# Substitutions in a nanobody against a Ylxp-like protein

The target is a Ylxp-like protein from Clostridium.

Target sequence: MIIGTAEIVIRISWANSLKEKRMVSRSILAKIKNKFNISVAEIENMDEHKKLTIGLCCVSNSTNKSNEIINEVINFIYDNTEGEVIDVFTEIL

Starting nanobody, numbered sequentially: QVQLVESGGGLVQPGRSLRLSCAASGYSGTIYSMAWYRQAPGKQRELVASIIVDRRTNYADSVKGRFTISRDNGKNTVYLQMNSLKPEDTAVYYCNVTRRDYWGQGTQVTVSS

Co-folded model of the target and the binder:
Amino acid sequence: MIIGTAEIVIRISWANSLKEKRMVSRSILAKIKNKFNISVAEIENMDEHKKLTIGLCCVSNSTNKSNEIINEVINFIYDNTEGEVIDVFTEIL
Amino acid sequence: QVQLVESGGGLVQPGRSLRLSCAASGYSGTIYSMAWYRQAPGKQRELVASIIVDRRTNYADSVKGRFTISRDNGKNTVYLQMNSLKPEDTAVYYCNVTRRDYWGQGTQVTVSS
């Protein structure tokens, strides 16, 4: 069993409250869940309204397939987020 | 253990070029975000260039137009192409994976006539 993971940090410089961040968070998480069969959630910086940290994972039978899925999700986030992607880290387990 | 290994440093004359490489070992993912820093003797370590998913690059003002950061998706390697080198570019160059604060041991670049 191969588990692909990614952590994506998004800065939302215009957000002035946790309510505004939560709206952005809900929007991008819903879009990801609708397009991909993966587990995804906000995992860090829950009290920071200008920073959104998304964690995700997928299950496959190969490292190549896991990297492919993760790459597609990262690009989707880039194309569909209302903030700025400022960091990305991936790991295959 | 994740290890970052810099290579490509050396002694060169002003106006010449070098290409630095940073390869990750013990790292099972794809490198999407990487930075190059440099530190001259007696100076603070400074950001030179950074890249995020081949979509966003940043450069220190002192290297804009001369240095180019790039990434090789297939080799888990990040490069710094350094053109038109000047004596003030002399430093130890380090690569860094910011999300985990991983650093290489550095590679020396010396530019002198």

All structures and binding outcomes here are computed rather than measured.

## Contacts along the target's C-terminal strand

In step 1, S33N renders the binder less sticky toward the target in the prediction. Binder S33 hydrogen-bonds to the backbone of target V88, whereas the variant finds no reliable binding mode. The longer asparagine may not fit so near the strand. The starting design remains the running best.

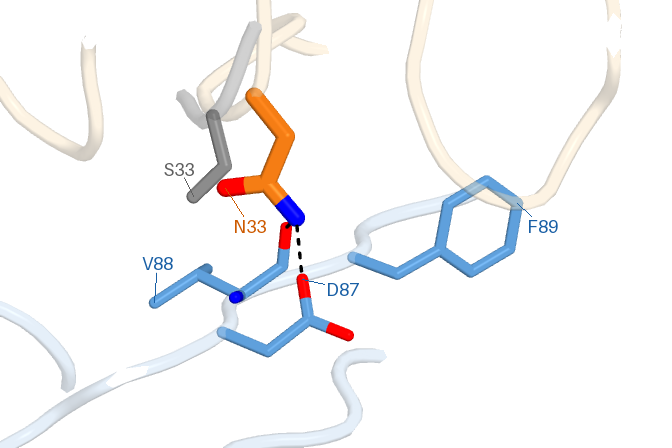
S33N beside target D87, V88 and F89, with the old side chain gray, the new one orange and target residues blue. Throughout, dashed lines are the polar contacts of just the one model drawn; the text follows the consensus of the predictions, so the two can differ.

When R99A is modeled in step 2, the complex is greatly destabilized. Binder R99 forms salt bridges with target E7 and E44, lies against V9 and F89, and hydrogen-bonds to D87 through its backbone. Alanine offers neither the charge nor the reach, which probably explains why no convincing complex forms. It is discarded.

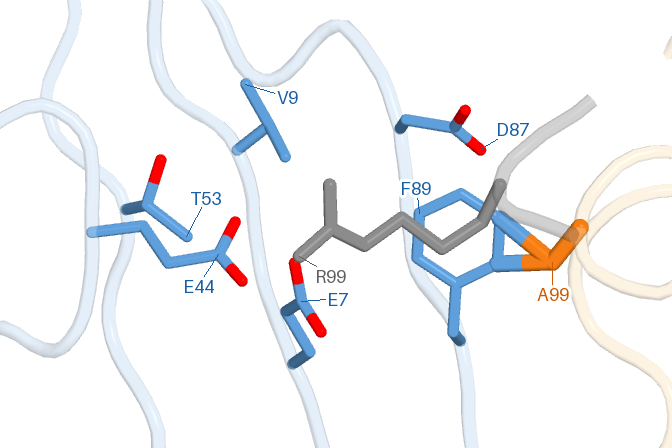
R99A near target E7, V9, E44 and F89.

In step 3, S28T+T98P presumably makes the binder superior, and it becomes the running best. Binder T28, like serine, packs against target I92 and hydrogen-bonds to its backbone. Binder P98 gives up threonine's hydrogen bond to target D87 and only grazes it. These contacts do not explain the gain.

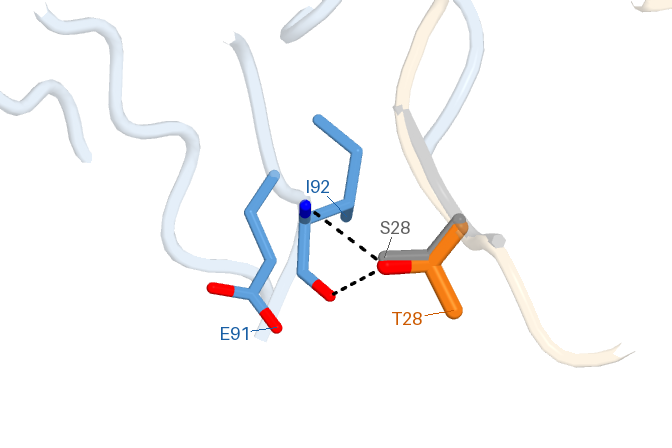
S28T beside target E91 and I92.

Step 4, T28M+R56Q, sharply lowers predicted affinity and is dropped. Methionine lacks the hydroxyl that binder T28 can offer the backbone of target I92. Glutamine cannot make binder R56's salt bridge to target E84, although it removes a positive charge near target R11. The placement becomes uncertain, and either substitution could be responsible.

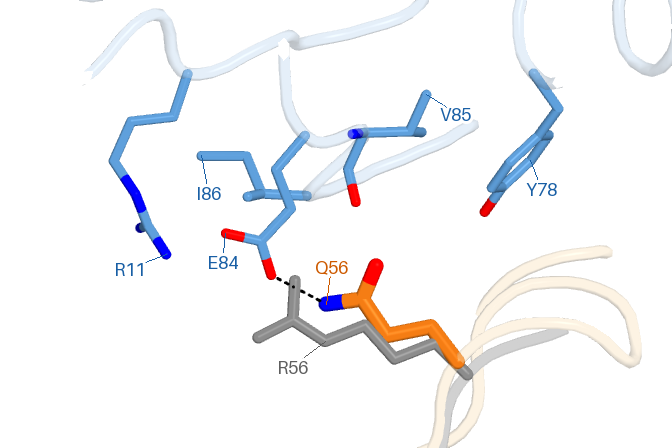
R56Q near target R11, Y78 and E84.

## CDR2 and the neighboring CDR1 loop

In step 5, V53I leaves the modeled binder less sticky and is not kept. Binder V53 nestles against a hydrophobic patch of target I74, Y78 and V88, whereas isoleucine only brushes I74 and V88. The extra carbon seems to disturb the fit in this design.

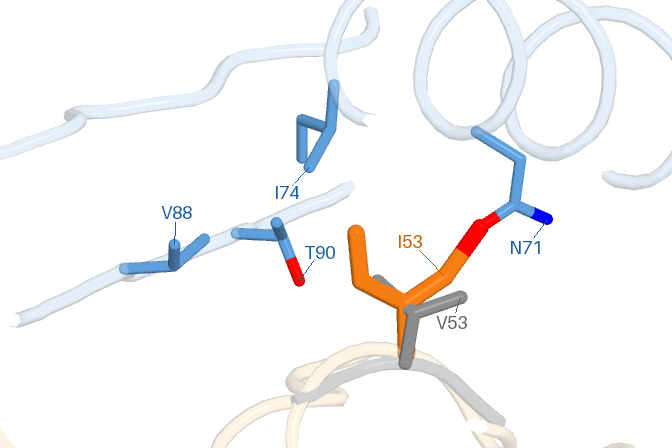
V53I near target I74 and V88, with the old binder superimposed on the new pose.

Modeling R56W+P98H in step 6 strongly destabilizes the complex, so neither is retained. Tryptophan removes binder R56's salt bridge to target E84, while histidine puts a larger, less constrained residue where binder P98 skims target D87. No dependable pose emerges, and the two effects cannot be separated.

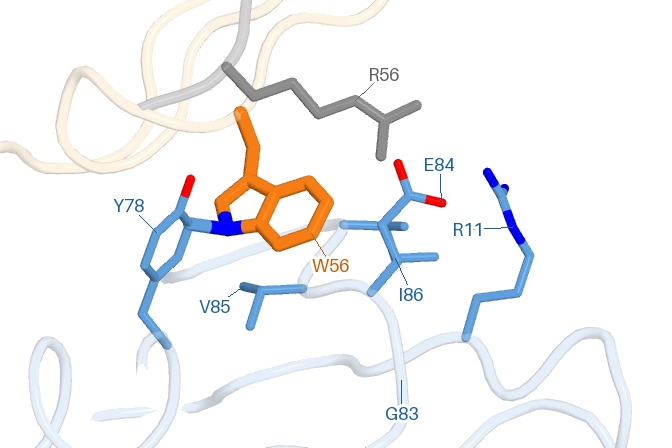
R56W near target R11, E84 and I86.

In step 7, G29Q is predicted to bind far more poorly than the running best and is rejected. Binder G29 makes only glancing contact with target T90, E91 and I92, yet the variant has no credible placement. Glycine may allow a close approach or a loop conformation that glutamine cannot.

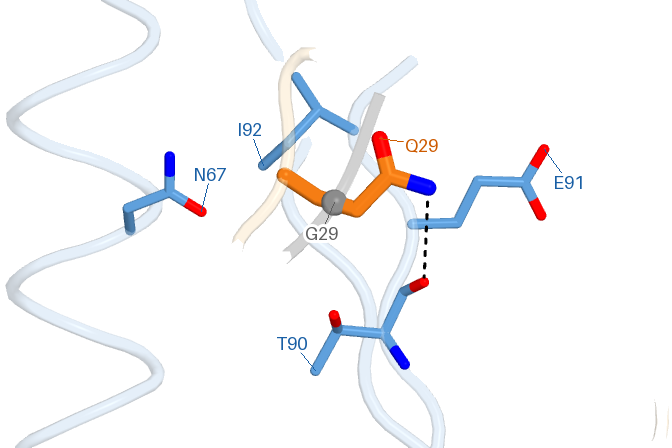
G29Q beside target T90, E91 and I92.

Step 8, R55K, brings a large fall in computed affinity and is set aside. Binder R55 hydrogen-bonds to N75, rests on Y78 and forms a salt bridge with D79, all on one target helix. Lysine keeps the charge but yields no trustworthy pose, suggesting that arginine's flat guanidinium group, with its several donors, matters here.

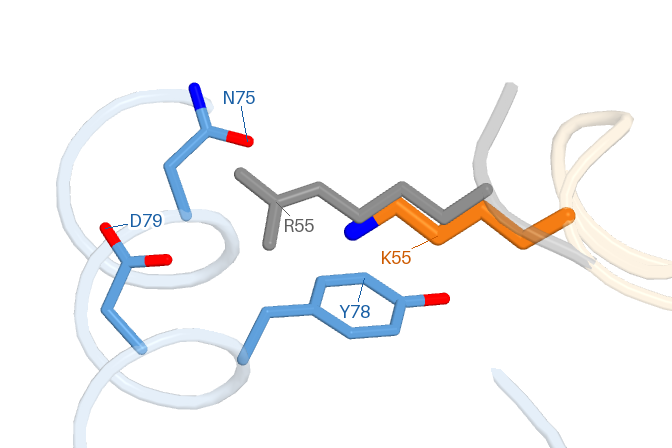
R55K beside target N75, Y78 and D79.

## CDR3 and CDR1 around target F89 and T90

In step 9, R99K+Y102A renders the binder much less sticky in the model and is dropped. Binder R99 and Y102 both pack against target F89. Alanine removes an aromatic ring, and lysine may struggle to bridge target E7 and E44 together. The binding mode is unresolved, and neither substitution can be singled out.

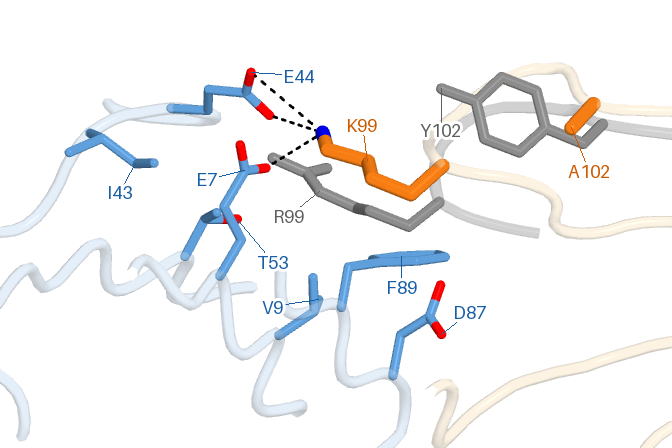
R99K+Y102A near target E7, E44 and F89.

When T28S is modeled in step 10, the complex is essentially unaffected, and T28 stays. Both residues touch target I92 and hydrogen-bond to its backbone, so threonine's methyl group appears dispensable. This reversal points to T98P as the likelier source of the gain in step 3, perhaps through stiffening CDR3.

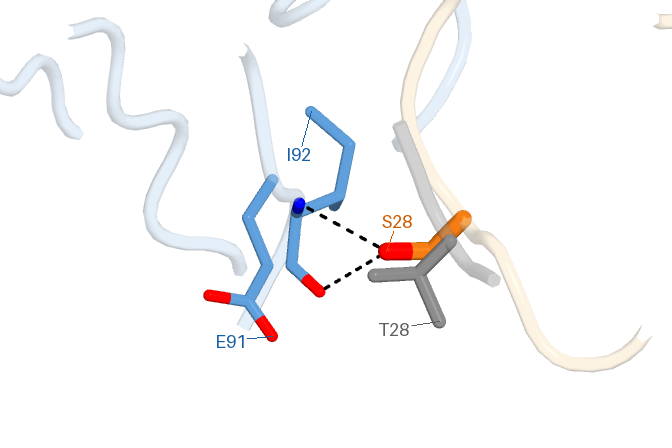
T28S beside target E91 and I92.

In step 11, Y32M+R99I presumably makes the binder far inferior to the running best, which stands. Binder Y32 hydrogen-bonds to target N71 and packs against I74, V88 and T90. Methionine lacks its ring and hydroxyl, while isoleucine forfeits binder R99's two salt bridges. Either loss could explain the absence of a well-defined complex.

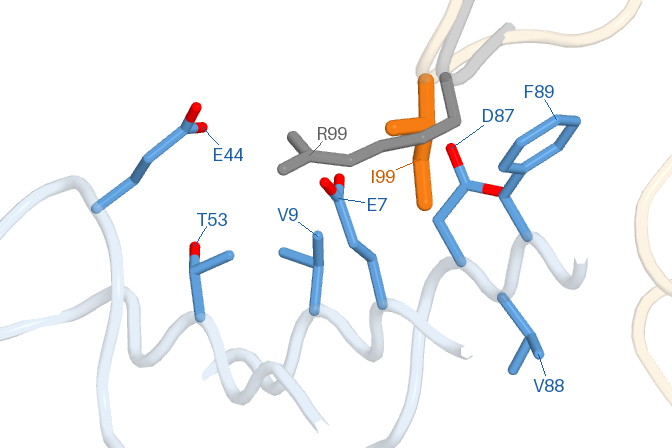
R99I near target E7, E44 and F89.

Step 12, Y32E, causes a steep drop in predicted affinity and is discarded. A carboxylate replaces the ring that covers target I74, V88 and T90, and no reliable pose remains. Lost packing and the cost of burying a charge in a largely nonpolar site are plausible causes.

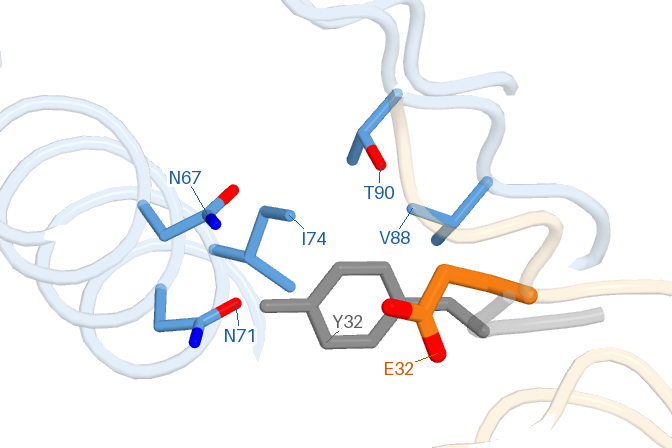
Y32E near target N71, I74, V88 and T90.

In step 13, T30V+M34V makes the modeled binder stickier, and both are carried forward. Binder V30 keeps threonine's backbone hydrogen bond to target T90 and adds packing against N67. Binder position 34 makes no consistent target contact with either residue. The new packing or a change within the nanobody could account for the gain.

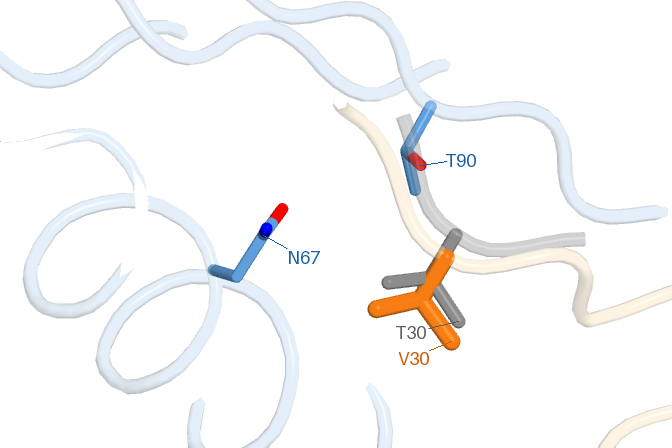
T30V beside target N67 and T90.

Modeling V97L in step 14 leaves the complex about as stable, so V97 stays. Binder V97 packs against target F89, whereas leucine hardly reaches it. Meanwhile, binder S33 gains contact with target D87, which may offset the loss.

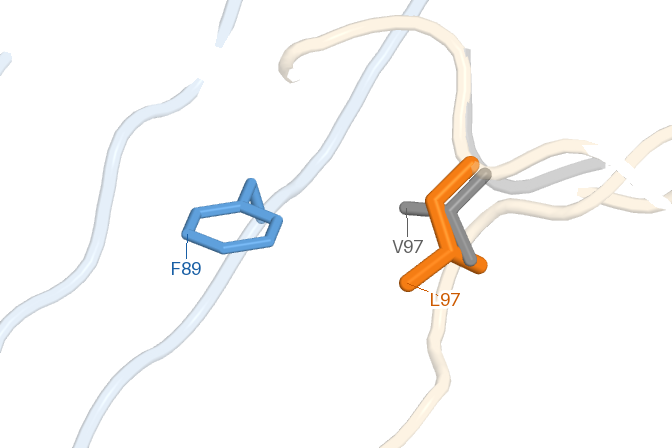
V97L beside target F89.

## CDR2 and CDR1 across the target's helix and strand

In step 15, I52E+R55I is expected to bind far worse than the running best and is rejected. Glutamate introduces a charge where binder I52 lies against target Y78, V85 and I86. Isoleucine removes binder R55's polar links to target N75 and D79. The variant cannot be placed with confidence, and both changes may contribute.

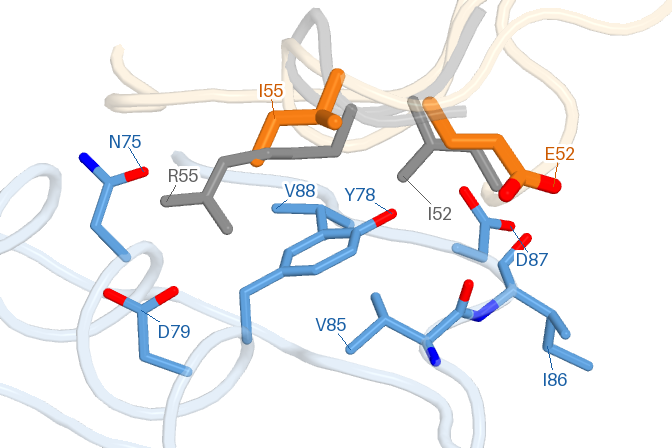
I52E+R55I near target N75, Y78, D79 and I86, with the variant superimposed on the earlier pose.

Step 16, T28V+S33T, leaves computed affinity roughly level and is not adopted. Binder V28 still packs against target I92, and a backbone-to-backbone hydrogen bond stands in for threonine's. Binder T33 keeps the bond to target V88 and adds packing and a hydrogen bond with D87. Binder Y27 also gains packing against target T90. More contacts bring no evident benefit here.

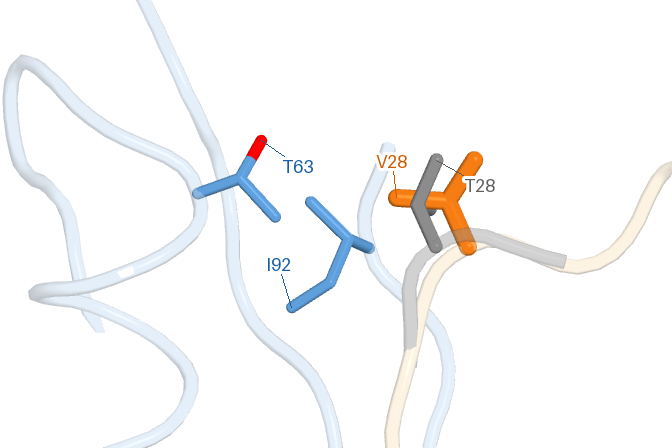
T28V near target T63 and I92.

In step 17, I31L renders the binder stickier in the prediction and joins the running best. Neither residue makes lasting contact with the target, so contacts do not explain the result. Leucine may help shape CDR1 between binder V30 and Y32.

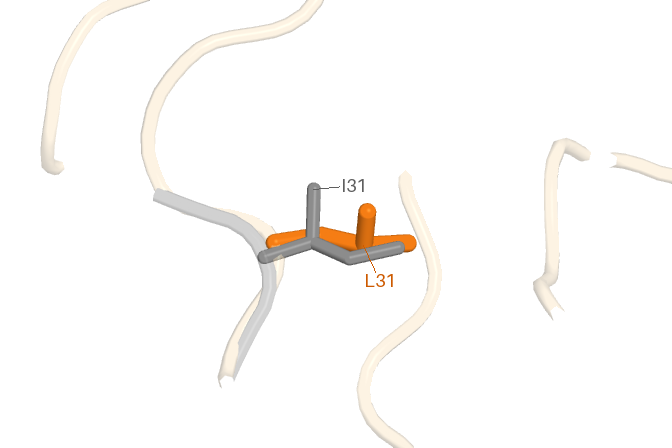
I31L, with no target residue close enough to be drawn.

When V53I is modeled in step 18, the complex is stabilized, and the substitution is kept. Binder I53 packs against target I74 and Y78 but loses valine's contact with V88, so the gain is not simply a matter of added contacts. The same substitution was unfavorable in step 5. The intervening changes at binder positions 30, 31 and 34 may have altered how it fits.

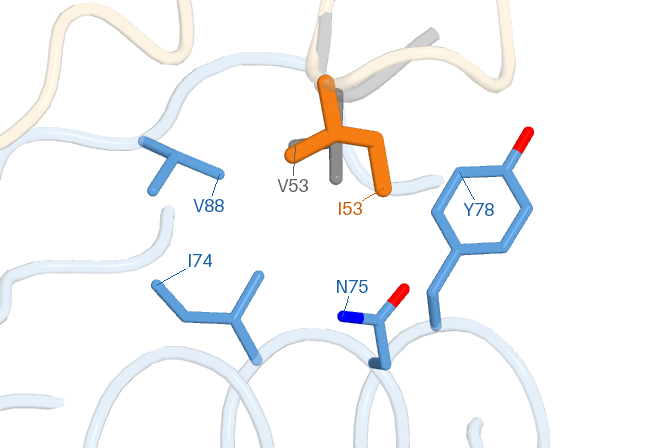
V53I near target I74, Y78 and V88.

## The interface as a whole

The best design carries S28T+T30V+I31L+M34V+V53I+T98P. It is predicted to bind far better than the starting design, with a confidently modeled interface.

Final sequence: QVQLVESGGGLVQPGRSLRLSCAASGYTGVLYSVAWYRQAPGKQRELVASIIIDRRTNYADSVKGRFTISRDNGKNTVYLQMNSLKPEDTAVYYCNVPRRDYWGQGTQVTVSS

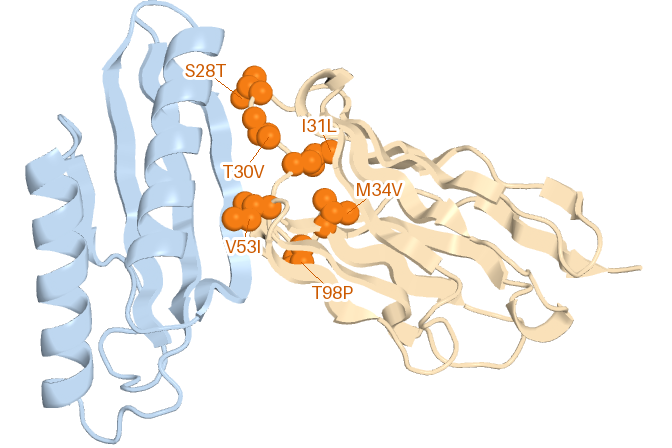
The final complex, with the target pale blue, the binder pale orange and side chains that differ from the start as orange spheres.

The predictions favor a binder that hydrogen-bonds along the target's C-terminal strand and covers the hydrophobic surface between that strand and the adjacent helix. Binder Y32, I52 and I53 provide this cover, while Y27, V97 and Y102 gather around target F89. Arginines meet the acidic residues: binder R55 pairs with target D79, R56 with E84, R99 with E7 and E44, and R100 with E7. Single substitutions support Y32, R55 and R99 most directly, whereas I52, R56 and Y102 change only in pairs.

Near the strand, the models favor small residues: glycine at binder position 29, serine or threonine at 33, and serine, threonine or valine at 28. They also favor P98, L31 and the V30 and V34 pair, while the preference at 53 depends on the surrounding sequence. The predictions argue against removing the tested arginines, even for lysine, placing charge on the hydrophobic patch, or crowding the strand with longer side chains.